# A helical minibinder against prefoldin subunit 4

The starting design was a 63-residue minibinder with three helices, and it had no reliably predicted position on its target, prefoldin subunit 4 from Araneoidea. Every structure and effect described here was computed by a predictive model, not measured.

Target sequence, possibly a single domain: MTAKSDTDMHVSFEDQQKINKFARHNARLDDIVEELKSKENELQALEDAESDLMLSEDKDKITFRIGDVFVFVSVDDAQQMIEEKKENVSLDAKALRDQQAAVKQMITRIKFIFNSKFH

Starting binder: MSEVGKLHEEYSKSRTLEEYEKVYKKLKALEIKMKGDKSTKAELLQMMIIFAKARIKQKKANQ

A model of the two together, with the target as the first chain:
Amino acid sequence: MTAKSDTDMHVSFEDQQKINKFARHNARLDDIVEELKSKENELQALEDAESDLMLSEDKDKITFRIGDVFVFVSVDDAQQMIEEKKENVSLDAKALRDQQAAVKQMITRIKFIFNSKFH
Amino acid sequence: MSEVGKLHEEYSKSRTLEEYEKVYKKLKALEIKMKGDKSTKAELLQMMIIFAKARIKQKKANQ
């Protein structure tokens, strides 16, 4: 539109939608931060459990909790189960970090468009 | 929900000059509390301040 110099004084519906999208992405970042904290805490607990098993001199089976069920497993089986869980948690954290980067890029893109139009 | 998120909801519901002036005052007060904050929440706050100011100016011009 030829009245673009007046655009700084007029907020269109499309401009409102950009700020709404920015707000949604900000809320998503908050969610990702909390999910990452949870994954990092879980990984630390698994590393602690692995260290405890590595220090064990006991070759007898141990009781291992899976949800609401207890099973008897060897120390070696427990170590393999912990390592597999650590890998899965690490992959989840990586996916969350990739999502975080993508959301930050979207925020940066919206911010650039906003600054180009309004300042 | 963050303070910035709550004010975004209030801004989004605003329609009249009085409503935009009310939320604008709240946005400026929060800006003072967030002085030095460089997070994306602070950036959203600045966008809302600019938009609310533009809406107020637009509505006064239409009176």
């Amino acid at each position: 539109m030829t009245a673009k110099s007046d655009t700084d004084m007029h907020v269109s519906f499309e401009d409102q939608q950009k700020i709404n999208k920015f707000a949604r992405h900000n809320a998503r970042l908050d969610d990702i931060v909390e999910e990452l904290k949870s994954k990092e805490n879980e990984l630390q607990a698994l590393e602690d459990a692995e260290s405890d098993l590595m220090l064990s001199e006991d070759k007898d089976k141990i009781t291992f909790r899976i949800g609401d069920v207890f099973v008897f497993v060897s120390v070696d089986d427990a170590q393999q189960m912990i390592e597999e869980k650590k890998e899965n948690v690490s992959l989840d954290a990586k996916a969350l970090r990739d999502q975080q980067a993508a959301v930050k890029q979207m925020i940066t893109r919206i911010k650039f468009i906003f600054n180009s139009k309004f300042h | 929900m963050s303070e910035v998120g709550k004010l975004h909801e209030e801004y989004s519901k605003s329609r009249t000059l009085e409503e935009y002036e009310k939320v604008y005052k709240k946005l400026k007060a929060l800006e003072i509390k967030m002085k030095g904050d460089k997070s994306t929440k602070a950036e959203l706050l600045q966008m809302m301040i600019i938009f609310a100011k533009a809406r107020i100016k637009q509505k006064k011009a239409n009176q």

Each variant was made from, and compared with, the best design at that point, called the template.

## R55H and Q58Y

On a quick pass, R55H with Q58Y seemed binding-neutral in the prediction. Both changes put rings on the binder's third helix, but the placement stayed uncertain. The starting design remained the template.

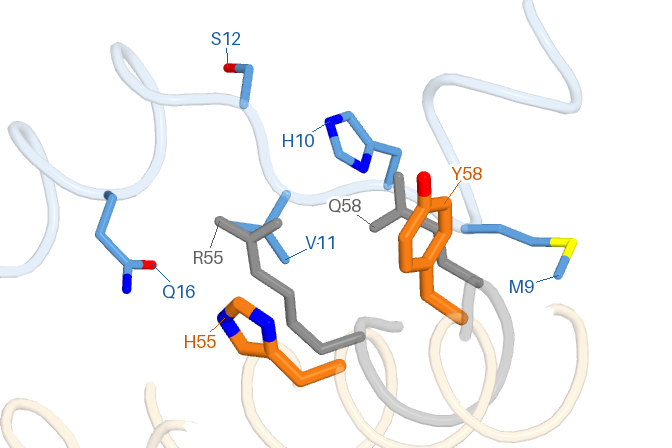
R55H and Q58Y with target M9, H10, V11 and Q16; old side chains are gray, new ones orange and target residues blue. Throughout, dashed lines are the polar contacts of just the one model drawn; the text counts only contacts that most of the models share.

## E43D, L44A and R55E

Binding was evaluated for E43D, L44A and R55E, which were predicted to hurt it. They shortened an acid, trimmed a hydrophobic side chain and reversed a charge, all on helix 3. No dependable pose was available to explain the loss, and the changes were dropped.

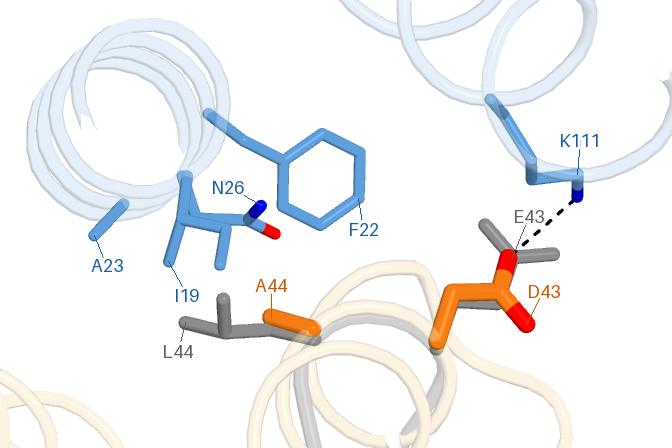
E43D and L44A with target I19, F22, A23, N26 and K111.

## E43R and A54E

E43R and A54E gave what was likely a poorer binder than the template, by prediction. Helix 3 had one charge reversed and another added. The binder still lacked a clear site, so no contact could be blamed, and neither change was kept.

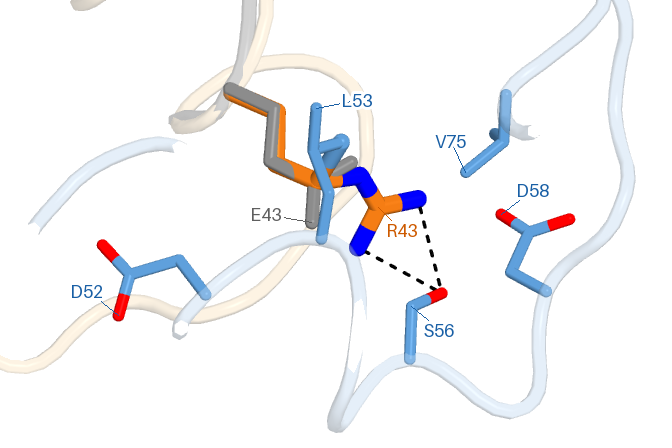
E43R with target D52, L53, S56 and D58, the old binder laid onto the new pose.

## H8R, T40I and E43D

With H8R, T40I and E43D, modelled binding suffered. Helix 1 gained an arginine, while helix 3 lost a hydroxyl and carried a shorter acid. The interface remained unresolved, and the template stood.

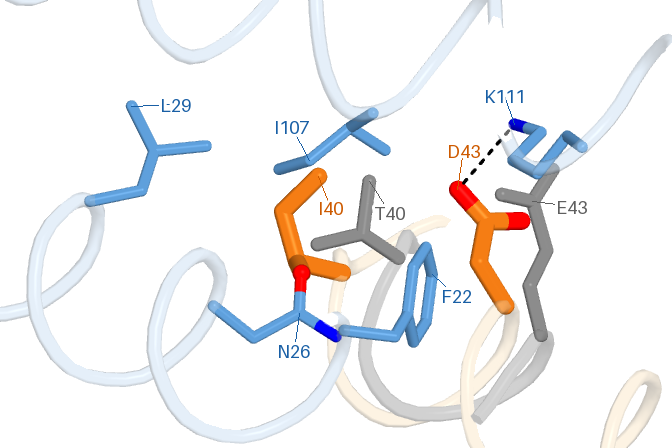
T40I and E43D with target F22, N26, L29, I107 and K111.

## T40K, E43Q and R55E

A quick computed look at T40K, E43Q and R55E suggested weaker binding. Redistributing charge along helix 3 produced no trustworthy placement, and the variant was set aside.

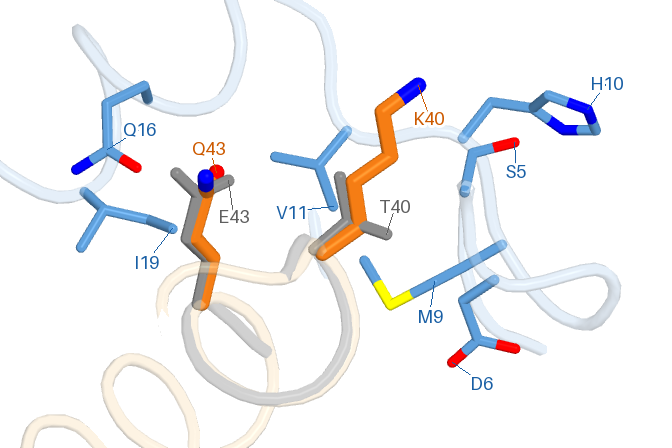
T40K and E43Q with target M9, H10, V11 and Q16, the old binder laid onto the new pose.

## K41T, L44T and I50Y

When evaluated, K41T, L44T and I50Y hurt predicted binding. Each put a hydroxyl-bearing residue on helix 3, replacing a charged or hydrophobic one. The geometry was too uncertain to show which mattered, and none was retained.

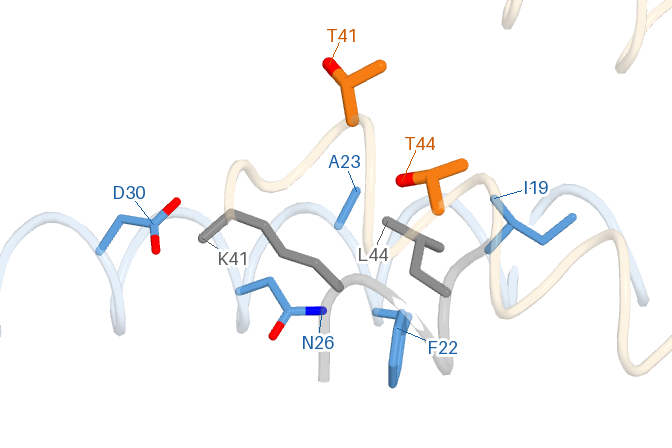
L44T and K41T with target I19, F22, A23, N26 and D30.

## T40V, E43I and M48Q

T40V, E43I and M48Q were expected to make a poorer binder than the template. The start of helix 3 became more hydrophobic and its middle more polar, without the binder settling convincingly anywhere. The starting design stayed the template.

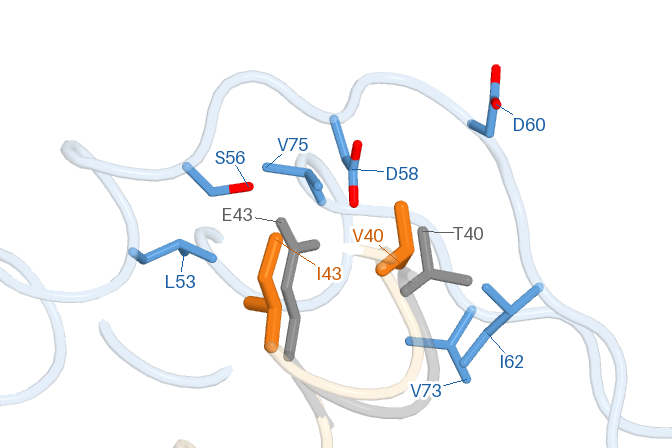
T40V and E43I with target L53, I62, V73 and V75, the old binder laid onto the new pose.

## K35E, E43D and A54G

With K35E, E43D and A54G, predicted binding improved. The binder now had a credible pose, in which its D43 lay against target F22 and K111 and formed a salt bridge with that lysine. Binder E35, in a loop, and G54, on helix 3, made no consistent target contact.

The charge pairing plausibly helped locate the helix. However, E43D had already appeared in two losing variants, so it could not take the credit alone. All three changes entered the template.

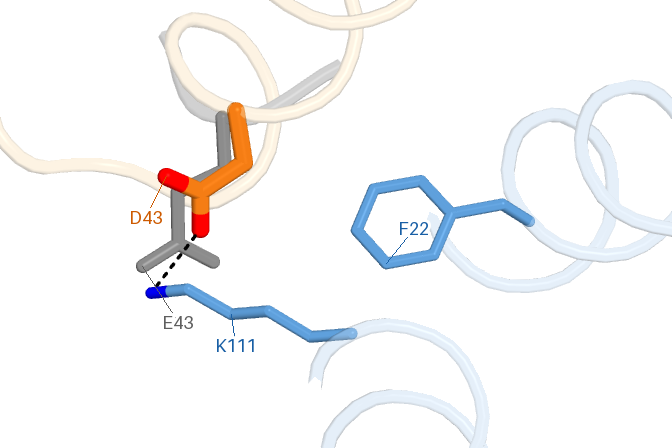
E43D with target F22 and K111.

## K41H and R55N

On a quick pass, K41H with R55N seemed to help modelled binding greatly. Binder K41 had made a backbone hydrogen bond to target N26 and a salt bridge with target D30. H41 instead rested against N26 and hydrogen-bonded to D30. Farther along helix 3, N55 only grazed target V11, where the arginine had packed, and binder T40 gained contact with target F22.

The compact histidine may have seated the start of the helix better while keeping a polar link, though its effect was not isolated. Both changes were carried forward.

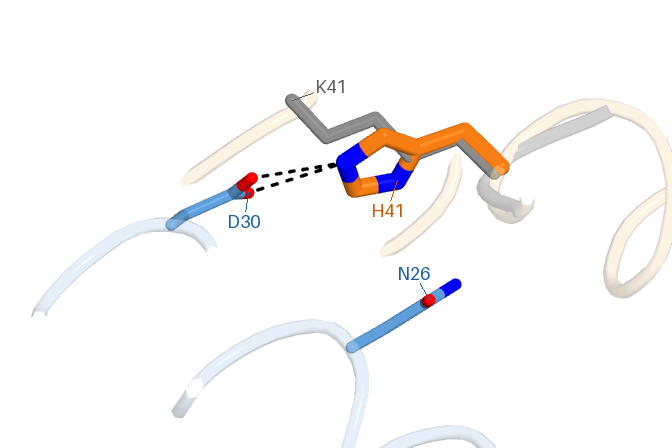
K41H with target N26 and D30.

## I50F and Q58F

Binding was evaluated for I50F and Q58F, which weakened it in the prediction. Binder F50 reached target F118 as well as F114, which the isoleucine already touched. Binder F58 leaned on target H10, where the glutamine had only brushed H10 and V11. The added packing did not explain the loss, and both changes were dropped.

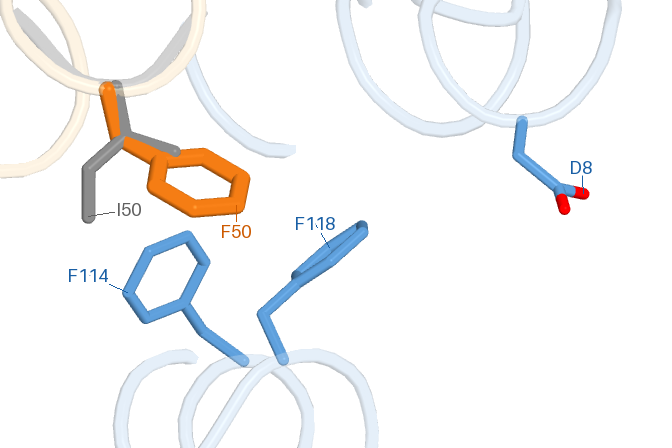
I50F with target D8, F114 and F118.

## M48I, K57R and Q58Y

M48I, K57R and Q58Y gave a binder predicted to be far poorer than the template. Binder M48 had packed against target I19, which I48 scarcely reached. Near the end of helix 3, R57 and Y58 packed against target M9 and H10 respectively, replacing glancing contacts.

Perhaps the shorter, branched isoleucine gave up central packing that those peripheral gains could not replace. The template was unchanged.

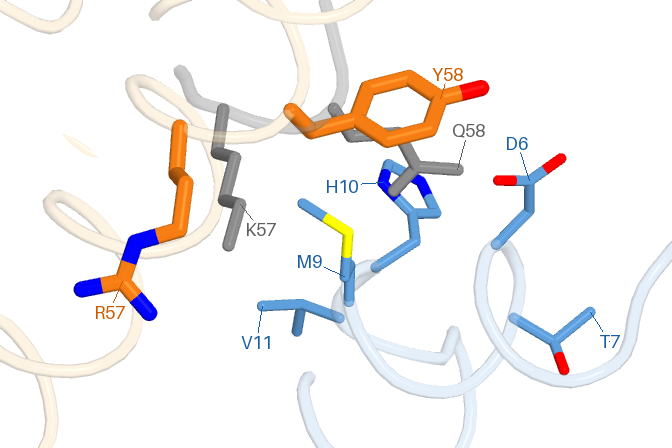
Q58Y and K57R with target T7, M9, H10 and V11.

## H41N, F51N and K57Q

As for H41N, F51N and K57Q, computed binding suffered. Binder F51 had spanned target V11, D15, I19, F114 and F118, whereas N51 kept only I19. Binder N41 hydrogen-bonded to target N26 but lacked the histidine's link to D30, and binder Q57 merely skimmed target M9.

Losing the aromatic ring or the D30 bond could each have contributed. None of the changes was kept.

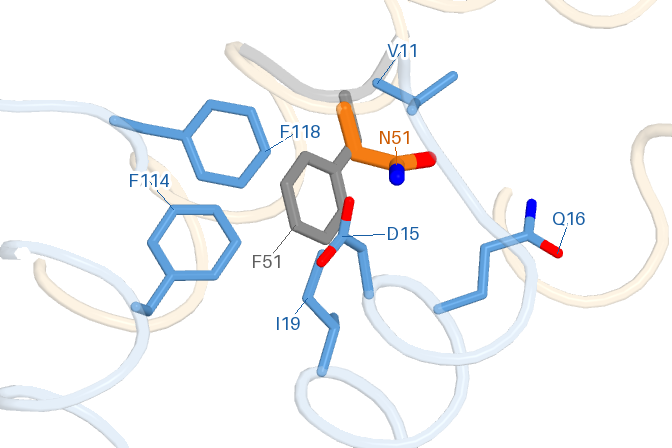
F51N with target V11, D15, I19, F114 and F118.

## H8I, F51Y and G54M

A quick computed pass on H8I, F51Y and G54M pointed to better binding. On helix 1, I8 packed against target I19, replacing the histidine's hydrogen bond to N20 and its packing with N20 and A23. Binder Y51 kept target V11, D15 and I19, and exchanged F114 and F118 for Q16. Binder M54 lay against target M9 and V11, which the glycine had hardly touched.

Elsewhere, binder D43 lost contact with target F22, and binder M47 with target I19. The new hydrophobic packing may have outweighed these losses, and methionine also suits a helix better than glycine. This variant became the template.

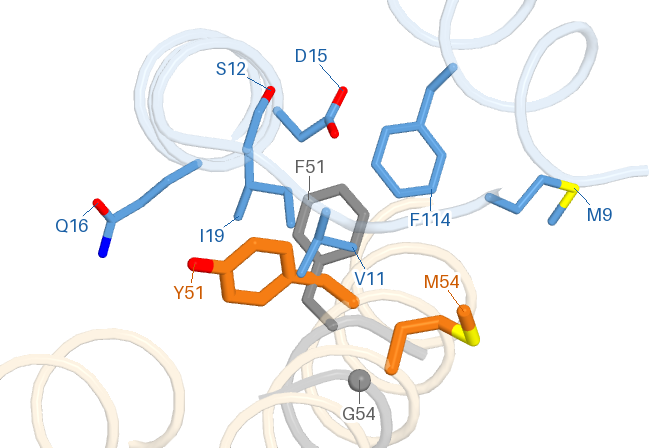
F51Y and G54M with target M9, V11, D15, Q16 and I19.

## R15E, H41D and Y51G

On evaluation, R15E, H41D and Y51G hurt predicted binding severely. The binder could no longer be placed reliably. Its loop residue R15 had made no lasting target contact, so the helix 3 changes were likelier causes: G51 removed a broadly packed ring, and D41 put an acid where histidine had bonded to target D30. The variant was discarded.

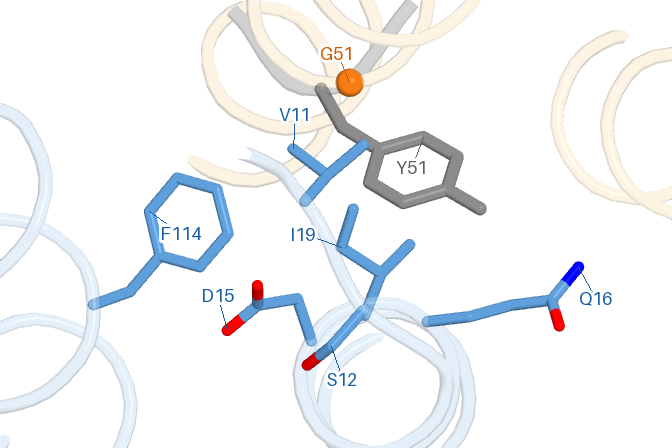
Y51G with target V11, D15, Q16 and I19, the variant laid onto the earlier pose.

## T40K, L44F and Y51F

T40K, L44F and Y51F were expected to make a much poorer binder than the template. The pose again became uncertain. Binder T40 had fitted against target F22 and I107 while hydrogen-bonding to N26, and binder L44 had sat among target I19, F22 and A23. Larger residues may have crowded these sites, although a cost from losing the tyrosine hydroxyl could not be excluded. The template stood.

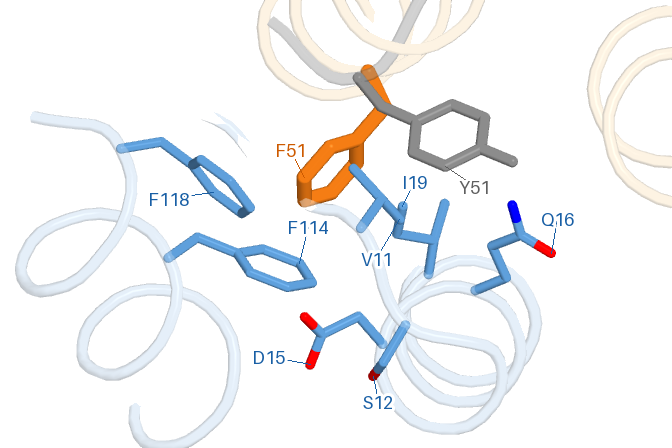
Y51F with target V11, D15, Q16, I19 and F114.

## A29K, T40I and Y51F

With A29K, T40I and Y51F, modelled binding suffered heavily. The pose shifted: binder I40 met target H25 and V103, without the threonine's hydrogen bonds to N26, and binder F51 moved to target I110 and F114. Binder I8 and L44 left target I19 as binder M47 gained it, and binder H41 stopped packing against target N26. Position 29, on helix 2, had no steady contact before or after.

Phenylalanine at 51 had served in earlier templates, making T40I the likelier cause, though this was not tested alone. The changes were dropped.

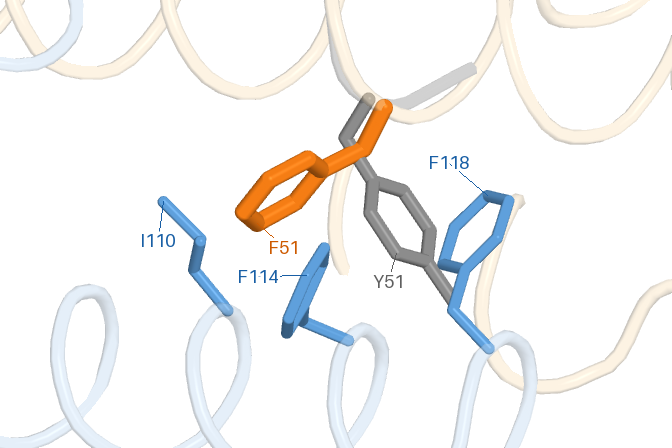
Y51F with target I110, F114 and F118, the old binder laid onto the new pose.

## H41Y, L44D and Q58M

On a quick pass, H41Y, L44D and Q58M seemed to hurt predicted binding badly. No dependable pose remained. D44 put a charge where leucine had met a hydrophobic patch, which was probably costly. The other changes replaced hydrogen-bonding residues: binder H41 had bonded to target D30, and binder Q58 to the backbone of target V11. None was retained.

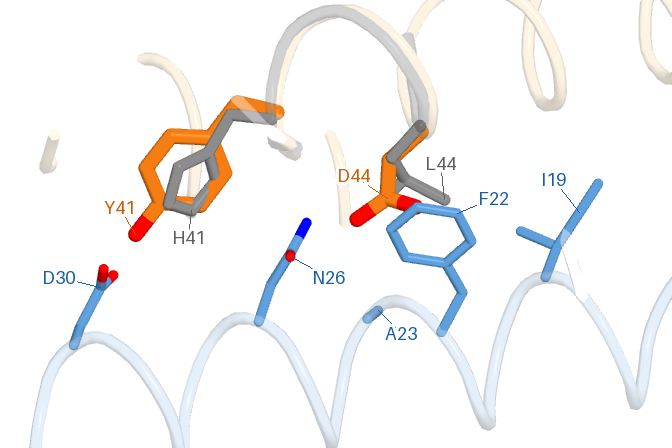
L44D and H41Y with target I19, F22, A23, N26 and D30, the variant laid onto the earlier pose.

## H41D and M47I

Binding was evaluated for H41D and M47I, which were predicted to weaken it greatly. Binder D41 hydrogen-bonded to target N26 but not D30. Binder I47 added target I19 and K111 to the methionine's contacts with F22 and F114. Meanwhile, binder T40 lost its packing with target F22 and its backbone bond to N26, and binder L44 lost target I19.

Repulsion from D30, or a branched residue at 47, may have unseated the start of the helix. The template was kept.

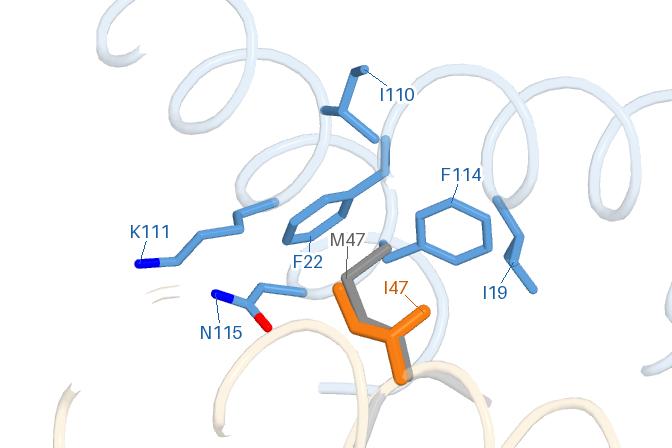
M47I with target I19, F22, K111 and F114.

## The resulting design and what the target wants

The best design carried H8I, K35E, K41H, E43D, F51Y, A54M (by way of glycine) and R55N. It was predicted to bind far better than the start, with a confidently modelled interface.

Final binder: MSEVGKLIEEYSKSRTLEEYEKVYKKLKALEIKMEGDKSTHADLLQMMIIYAKMNIKQKKANQ

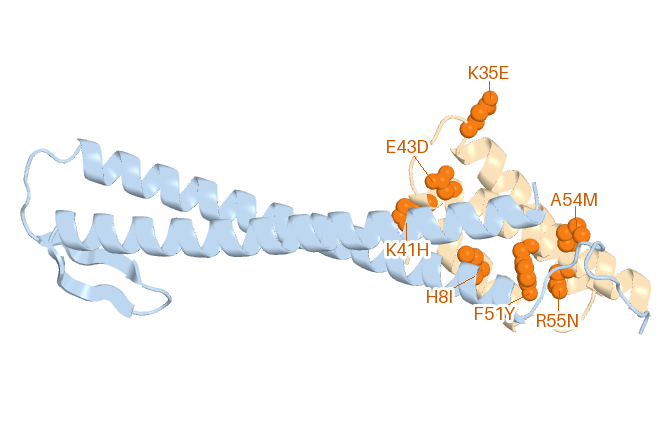
The whole final complex, with the target pale blue, the binder pale orange and side chains that differ from the start as orange spheres.

The predictions favored laying binder helix 3 across the target's helical surface around I19, F22 and F114, with binder I8 reaching in from helix 1. At the start of helix 3 they favored compact polar residues: T40 for target N26, H41 for target N26 and D30, and acidic D43 for target K111. In the middle they favored hydrophobic L44, M47, M48 and I50, followed by an aromatic ring at 51, tyrosine in the best design. At the far end, M54 supplied flexible packing against the target's M9–V11 loop, and Q58 a hydrogen bond to its backbone.

The predictions disfavored variants with an acid at binder position 41, a replacement for T40 or L44, isoleucine at 47 or 48, or a small residue at 51. Variants with extra aromatic bulk at 50 or 58 brought no predicted gain, even where they added packing. Because changes always came in groups, each of these preferences remained an inference.